# Design review: a helical minibinder against a YbaB/EbfC family protein

This site asks a binder to cover a long, chemically mixed surface. Aromatic and aliphatic side chains lie among charged and polar ones along a target helix, with further helices and proline-rich loops nearby. The problem is to bury the nonpolar groups without stranding charges away from water. The target is a YbaB/EbfC family DNA-binding protein from Micromonosporaceae, and the binder is a 67-residue miniprotein with two helices.

Target sequence: MAFDDRIETLFAEYERQRTSVQELQEKMSKVKASATSPRREVTVTVGQNGVLTDVSFPTSAYRRMSPTELQATIMQTFTEAREQVMEQAADLLAPLLPAGMNAAKMVRGEAGVDMYLPPEGLRMPQGVRELLGLDVDKP

Starting binder: SNKRIALILAELNFRFFVRFVKEVFREEAEKRGGSEEGRRIEEAAHEVIDQIARRRLPFVVSILDSQ

In silico complex, binder last:
């Protein structure tokens, strides 16, 4: 491969990966899931970042439940919906990760021990000079 | 969370490509020693890294503004 062709390939790959990260952000902002309890007492919807967005009652079965039973059913159903959201987010993220990084742990915020990321990456949002890209010699 | 992940991916992307440029251009320059061609290749490496660095900031800003 000629040297100039390698440079062109490099820039094309860089732009493709930038585009993939932007597309990931858009796709992850639209992630949501619903779960319904086994006896259809409650349906819980969870969106981006595991945030509860809706609780509904598809039947009248909730009227026969004690407050304690209803609370437990809502919490269990929420957990199921949240796990579905985290799985969807992990599936979107996994193709973009280097080998050895765990997407499921990253989306849950549990990746500290298994995380391959350098500490510098976590400081970029706070560093004004780094955000401006003025420090081009830093690896 | 989504913003945090995207920033980490952006940093990995930047570091990967800078390392790739340095290694590839170093190998090409070594083939030519201290010749004029070797010097041009080293200059090209700095220019390519500079171009990547100039694209990093708007990308990081777009991530910070997207949520």
């Amino acid at each position: 491969m000629a040297f100039d062709d390698r440079i062109e390939t490099l820039f094309a790959e860089y732009e493709r990966q930038r585009t993939s990260v932007q597309e990931l952000q858009e796709k992850m902002s639209k992630v949501k899931a619903s779960a319904t309890s086994p006896r259809r007492e409650v349906t819980v919807t969870v969106g981006q970042n595991g945030v509860l967005t809706d609780v509904s009652f598809p039947t009248s079965a909730y009227r026969r439940m004690s407050p304690t039973e209803l609370q437990a059913t809502i919490m269990q159903t929420f957990t199921e919906a949240r796990e579905q959201v985290m799985e969807q987010a992990a599936d979107l993220l996994a193709p973009l990760l280097p080998a050895g990084m765990n997407a499921a742990k990253m989306v849950r915020g549990e990746a500290g021990v298994d995380m391959y990321l350098p500490p510098e990456g976590l400081r970029m949002p706070q560093g004004v000079r780094e955000l401006l890209g003025l420090d081009v010699d830093k690896p | 969370s989504n913003k945090r992940i995207a920033l980490i991916l952006a940093e990995l992307n930047f570091r990967f490509f800078v390392r790739f440029v340095k290694e590839v251009f170093r190998e090409e320059a070594e083939k030519r020693g201290g010749s004029e061609e070797g010097r041009r290749i080293e200059e090209a490496a700095h220019e390519v890294i500079d171009q990547i660095a100039r694209r990093r900031l708007p990308f990081v800003v777009s991530i910070l503004d997207s949520q």

All structures and binding effects here are computed, not measured, and may be mistaken. Each trial mutates the running best, initially the starting binder, and is compared with it.

## Helix 2 and the target's aromatic residues

Trial 1, R56K, is predicted to leave binding about the same. Arginine and lysine both only graze target Y14, so the mutation conserves a positive charge at what appears to be a peripheral position. Some contacts change along helix 1, with no net benefit, and the starting binder remains the running best.

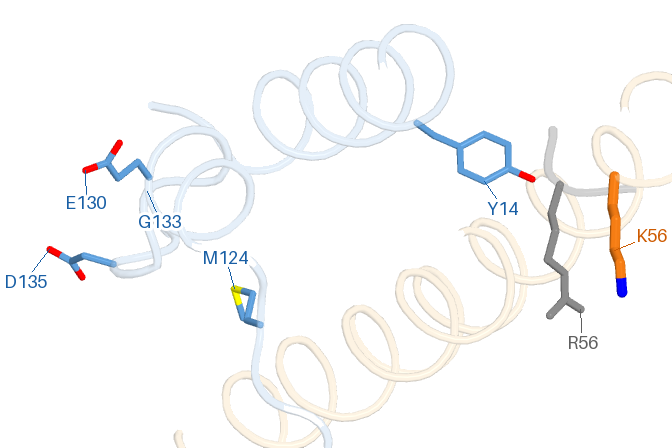
R56K, with the old side chain in gray, the new one in orange, and target residues including Y14, M124 and E130 in blue. The close-ups each come from a single predicted structure, whose polar contacts are dashed; the text counts only contacts that most of the models share.

In trial 2, F59Y is predicted to weaken binding. Binder F59 lies against target R18, V21 and Q22. The added hydroxyl may be hard to accommodate against valine and the carbon stems of the other two, but the variant cannot be placed reliably enough to check this. F59 stays.

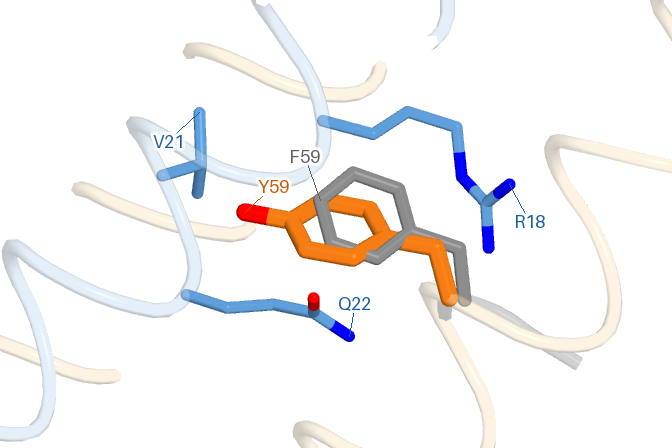
F59Y laid onto the earlier design's pose, beside target R18, V21 and Q22.

I41F, in trial 3, is predicted to be tolerated without benefit. Binder I41 has no consistent target contact at this stage, and the variant's binding mode is uncertain, so nothing shows that the larger ring finds a partner. The mutation is not kept.

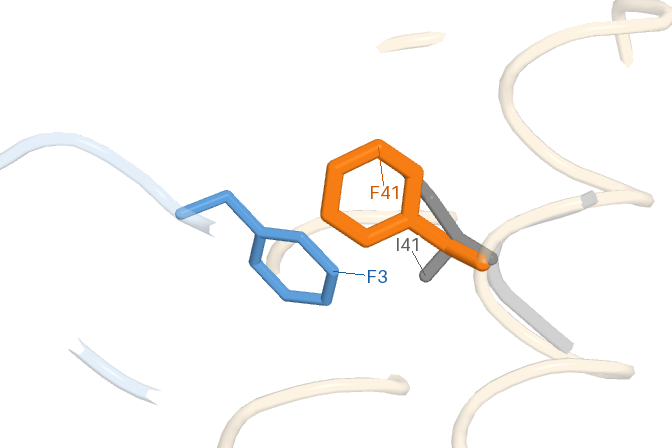
I41F laid onto the earlier design's pose, near target F3.

Trial 4 combines V48I/I52M/L57I, and the predicted effect is negative. In the running best, V48 meets target F11, I52 meets target F11 and Y14, and L57 has no regular partner. All three mutations preserve hydrophobicity, which suggests a problem of shape or helix preference. Without a dependable model of the variant, none can be singled out, and all are dropped.

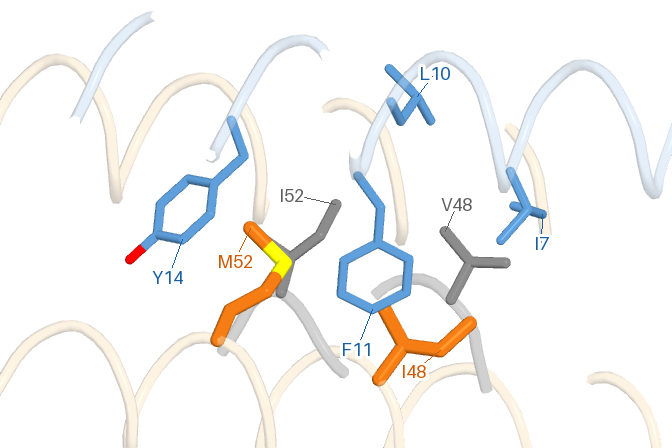
I52M and V48I with target I7, L10, F11 and Y14.

In trial 5, F17A/F25M/F59L is predicted to impair binding. It removes three binder rings: F17 from target L10, E13, Y14 and Q17; F25 from target F3 and I7; and F59 from target R18, V21 and Q22. Lost nonpolar surface is a plausible cause, but the variant's placement is unresolved and the effects cannot be separated. The starting binder stands.

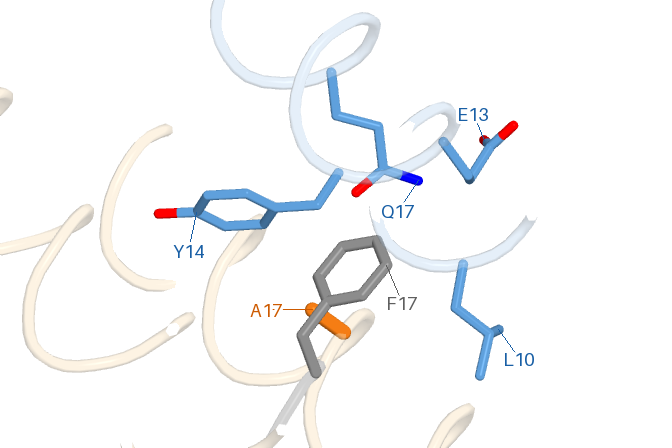
F17A with target L10, E13, Y14 and Q17.

## The two ends of helix 1

Trial 6, K22R/F25E/A44S, is predicted to improve binding. Binder F25 rests on target F3 and I7, whereas E25 only brushes F3. On helix 2, S44 gains a contact with target F3 that alanine lacks, while position 22 has no lasting contact in either form. Elsewhere, binder N13 gains a hydrogen bond to the backbone of target Y14, and binder V21 reaches target I7.

Removing the bulky ring may let the helices settle differently, although no single mutation can take the credit. All three enter the running best.

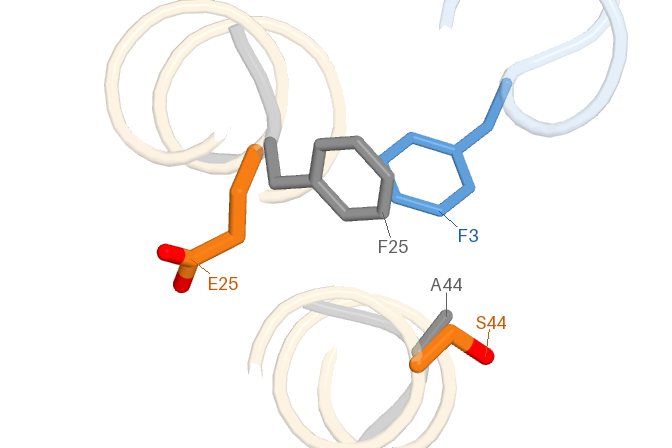
F25E and A44S near target F3, with the old binder laid onto the new pose.

In trial 7, A6L is predicted to strengthen binding greatly. Alanine touches only target Q25, while leucine also reaches target L24. The binder shifts, bringing its N2 against target N49 and restoring contacts between its F17 and target E13 and Q17. Leucine suits a helix and probably fills nonpolar space that a methyl group leaves open. Because it is the only mutation, the gain can be assigned to it, and L6 is carried forward.

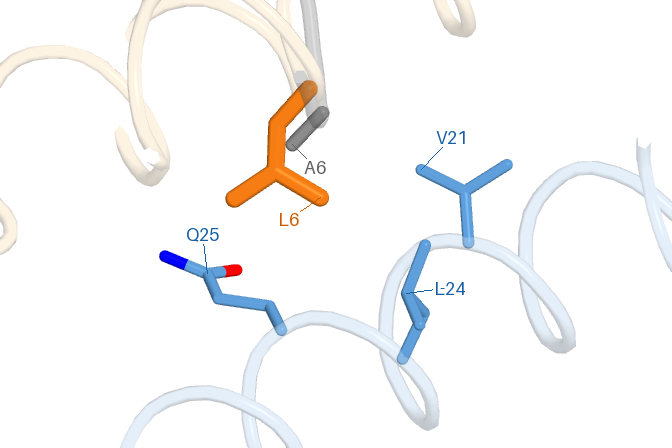
A6L with target V21, L24 and Q25.

S1H, in trial 8, is predicted to be damaging. Serine scarcely reaches target N49, and histidine makes fuller contact with it. The contacts do not explain the loss, a reminder that touching more of the target need not help. S1 is retained.

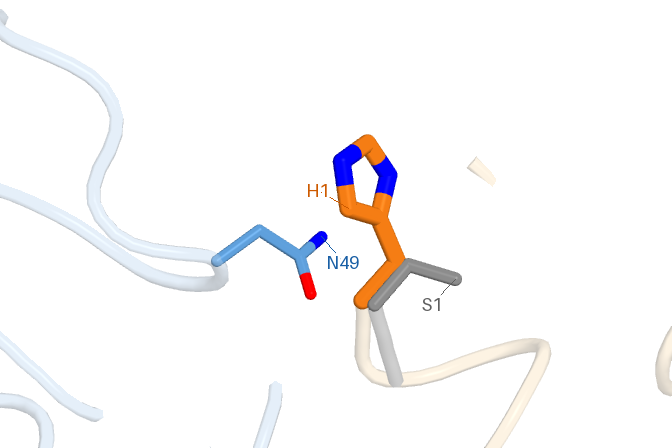
S1H beside target N49.

## The central face and the target's loops

Trial 9, L9E/V48A/R55K, is predicted to weaken binding severely. Binder L9 bridges target V21 and L93, but E9 keeps only V21. A48 loses the valine's contact with target I7, and K55 keeps neither the arginine's packing against target F11 nor its salt bridge to target E15. The binder adopts a different pose.

A carboxylate in nonpolar surroundings is a likely contributor, since it gives up water without finding a countercharge. The helix 2 losses may also matter, and the whole set is discarded.

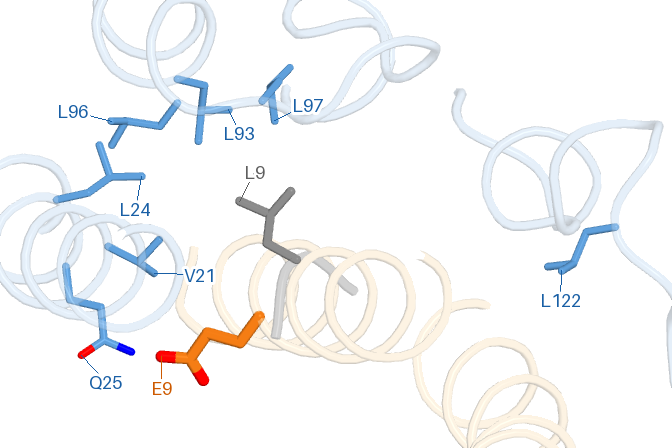
L9E among target residues including V21, L24, L93 and L96.

For F16P/I41L/R56Q, in trial 10, the predicted effect is strongly negative. Binder F16 lies on the target loop at E120 and G121, and proline loses that contact. L41 preserves the contact that I41 now makes with target F3, and Q56 forms a hydrogen bond to target Y14. The pose shifts, breaking salt bridges from binder E27 to target R6 and from binder R40 to target D4.

Proline lacks the backbone NH needed in the middle of a helix, making it the leading suspect, though it is not tested alone. None of these mutations is kept.

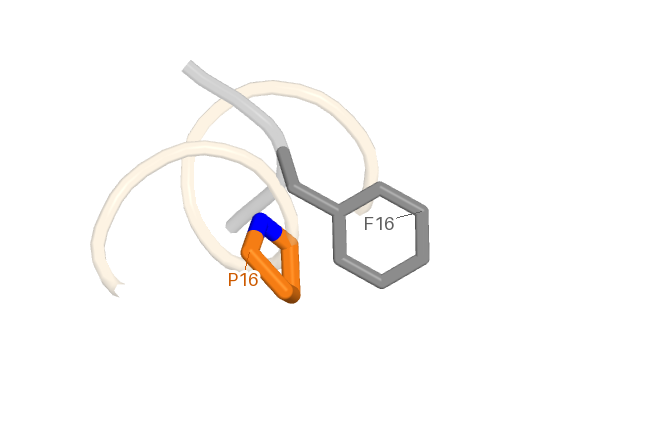
F16P with the old binder laid onto the new pose and no target residue near enough to draw.

In trial 11, F17Y is predicted to impair binding sharply. Binder F17 is surrounded by target L10, E13, Y14, Q17 and M124. Tyrosine adds only a hydroxyl, but in an enclosed site that group needs both room and a hydrogen-bond partner. It may find neither, although the variant yields no trustworthy pose to confirm this. F17 stays.

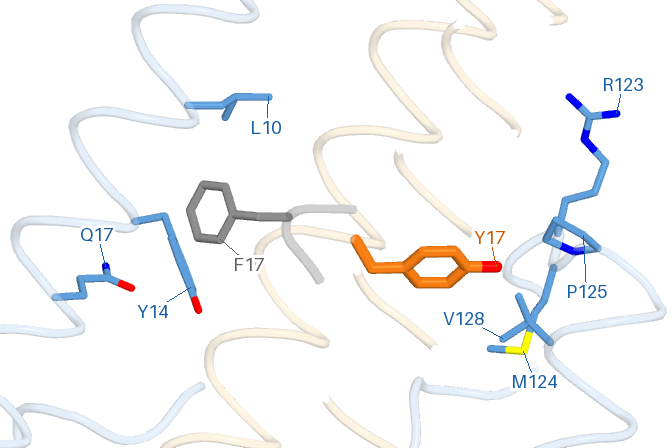
F17Y among target residues including L10, Y14, Q17 and M124.

Trial 12, R55I, is predicted to be tolerated, with little net change. Arginine lies against target F11 and forms a salt bridge with target E15, but also sits near the positive charge of target R18. Isoleucine contacts target F11, Y14, E15 and R18, while binder Q51 loses its contact with F11. Added packing and relief of repulsion may offset the lost salt bridge. The running best keeps R55.

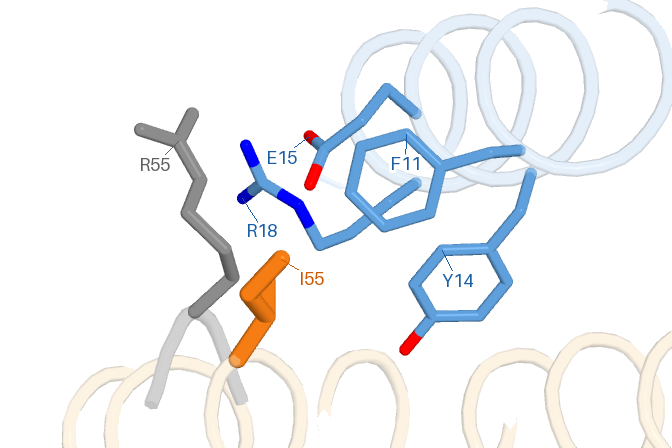
R55I with target F11, Y14, E15 and R18.

L6Y/R55Q/F59W, in trial 13, is predicted to weaken binding. Y6 keeps the leucine's partners and adds target V21 and M28, but binder N2 loses its contacts with target M28 and N49 and its hydrogen bond to target Q48. Q55 gives up the salt bridge and only skims the target helix, and W59 holds target R18 and V21 but loses Q22. The larger ring at position 6 may displace the tip of helix 1, though any of the three could contribute. All are dropped.

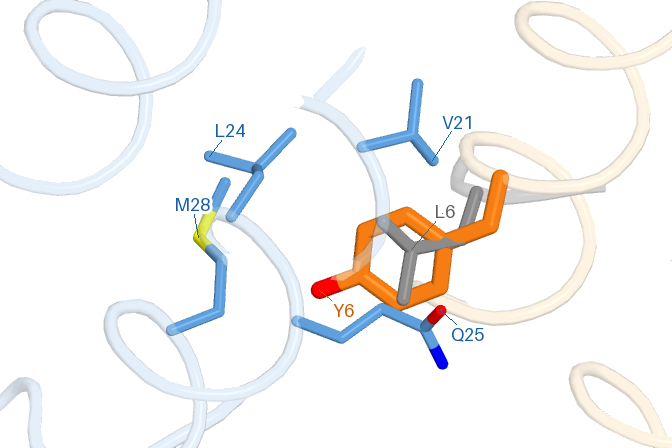
L6Y with target V21, L24, Q25 and M28.

In trial 14, the predicted effect of R19I is negative. Arginine lightly touches target P119 and E120, whereas isoleucine makes no consistent contact, and binder Q51 again loses target F11. A long, positive side chain may suit this spot beside a glutamate better than a short, branched hydrophobe, but such faint contacts offer only a partial explanation. R19 is retained.

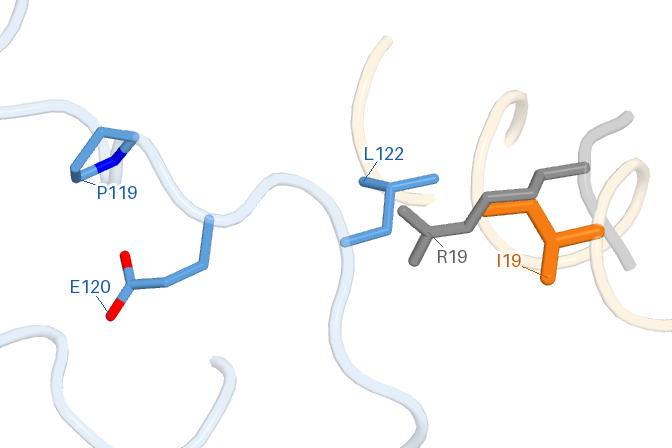
R19I near target P119, E120 and L122.

## The patches around target L10 and N49

Trial 15, F20L/V24A/Q51R, is predicted to be highly advantageous. L20 keeps the phenylalanine's contacts with target L10 and L134 using less bulk. A24 touches only target R6, where valine also meets target F3 and I7. R51 keeps the glutamine's contact with target F11 and adds a salt bridge to target E8. Elsewhere, binder L9 gains target L122 and binder F17 gains target L132, while binder E28 loses a salt bridge to target R6 and binder S44 leaves target F3.

The smaller side chains may ease the fit of helix 1, while arginine offers both a nonpolar stem and a complementary charge. Their shares of the gain are unknown, and all three join the running best.

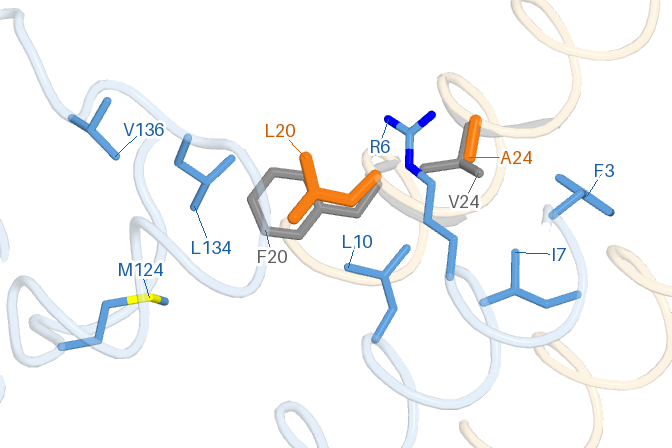
V24A and F20L with target residues including F3, R6, I7, L10 and L134.

In trial 16, L20F/E25A/E27Y is predicted to be very damaging. The restored F20 adds target M124 and L132 to its contacts, and A25 sits against target F3, which glutamate only brushes. Y27 loses the salt bridge to target R6 and finds no replacement, and binder N13 loses its hydrogen bond to the backbone of target Y14. The extra nonpolar contact apparently fails to repay these polar losses, though the cause is not isolated. The running best is unchanged.

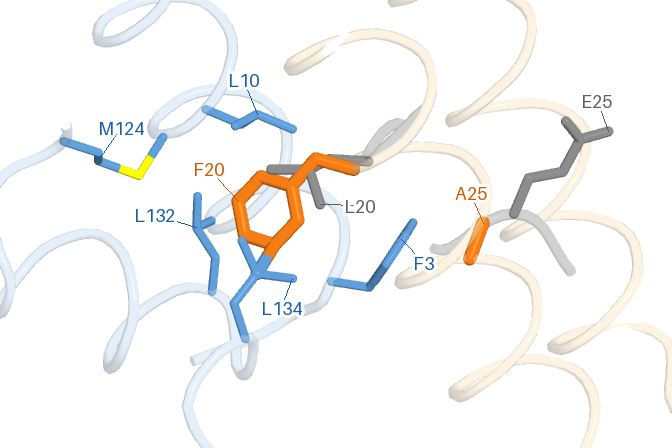
L20F and E25A with target F3, L10, M124, L132 and L134.

Trial 17, S1Q/N2Q/A24V, is predicted to impair binding. Q1 only grazes target N49 and V107. Q2 reproduces the asparagine's contacts, including hydrogen bonds to target Q48 and N49, and V24 adds target F3, I7 and L10. Contacts farther along the target rearrange, with binder L12 losing target M101 and binder F17 losing target L132. Valine may hold helix 1 in a less favorable position, but the contacts give no clear cause and the glutamines could also be responsible. The set is not kept.

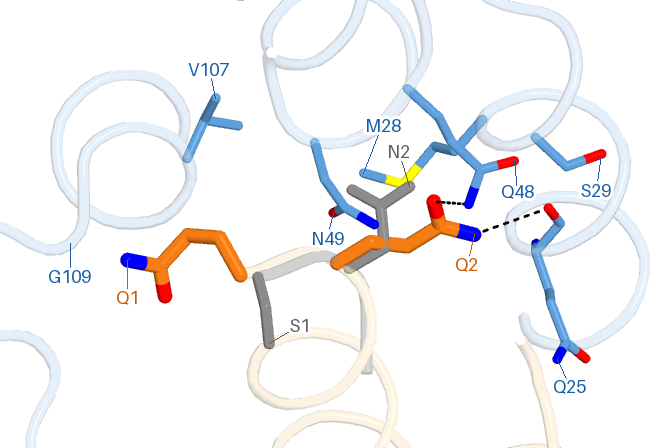
N2Q and S1Q with target residues including M28, Q48, N49 and V107.

## The interface as a whole

The best design overall comes from trial 15 and carries A6L/F20L/K22R/V24A/F25E/A44S/Q51R. It is predicted to bind far better than the starting binder, and its interface is modelled with confidence.

Final binder: SNKRILLILAELNFRFFVRLVREAEREEAEKRGGSEEGRRIEESAHEVIDRIARRRLPFVVSILDSQ

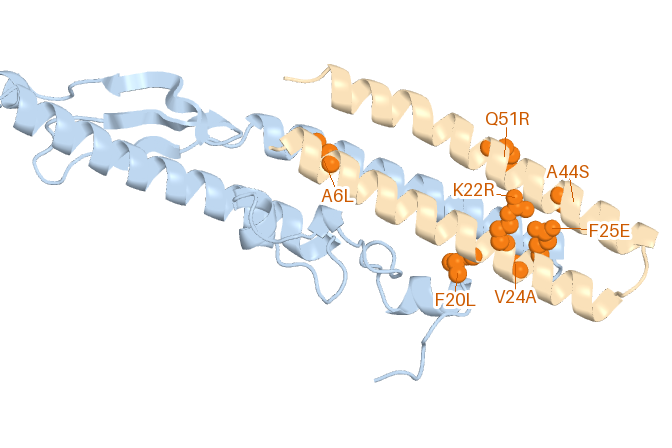
The final complex, with the target in pale blue, the binder in pale orange, and side chains that differ from the start as orange spheres.

The predictions favor a hydrophobic face on helix 1 with carefully sized side chains. The clearest evidence is for leucine at binder position 6, reaching target L24, and phenylalanine at position 17, against target L10 and Y14. Binder I5, L9, L12 and F16 extend this face toward target L93 and the loops. On helix 2, V48 and I52 cover target I7, F11 and Y14, and position 59 favors phenylalanine over tyrosine. The smaller L20 and A24 also appear preferable, although they are tested only alongside other mutations.

Around this core, the favored design keeps hydrogen bonds from binder N2, N13 and R19, and pairs binder E27, R40 and R51 with target R6, D4 and E8, respectively. Binder position 55 accepts either an arginine that pairs with target E15 or an isoleucine that packs across the same patch.

The predictions argue against ring hydroxyls at binder positions 17 and 59, histidine at position 1 and isoleucine at position 19. Less directly, they disfavor a negative charge at position 9, proline within helix 1, and added bulk that comes at the cost of the surrounding hydrogen bonds and salt bridges.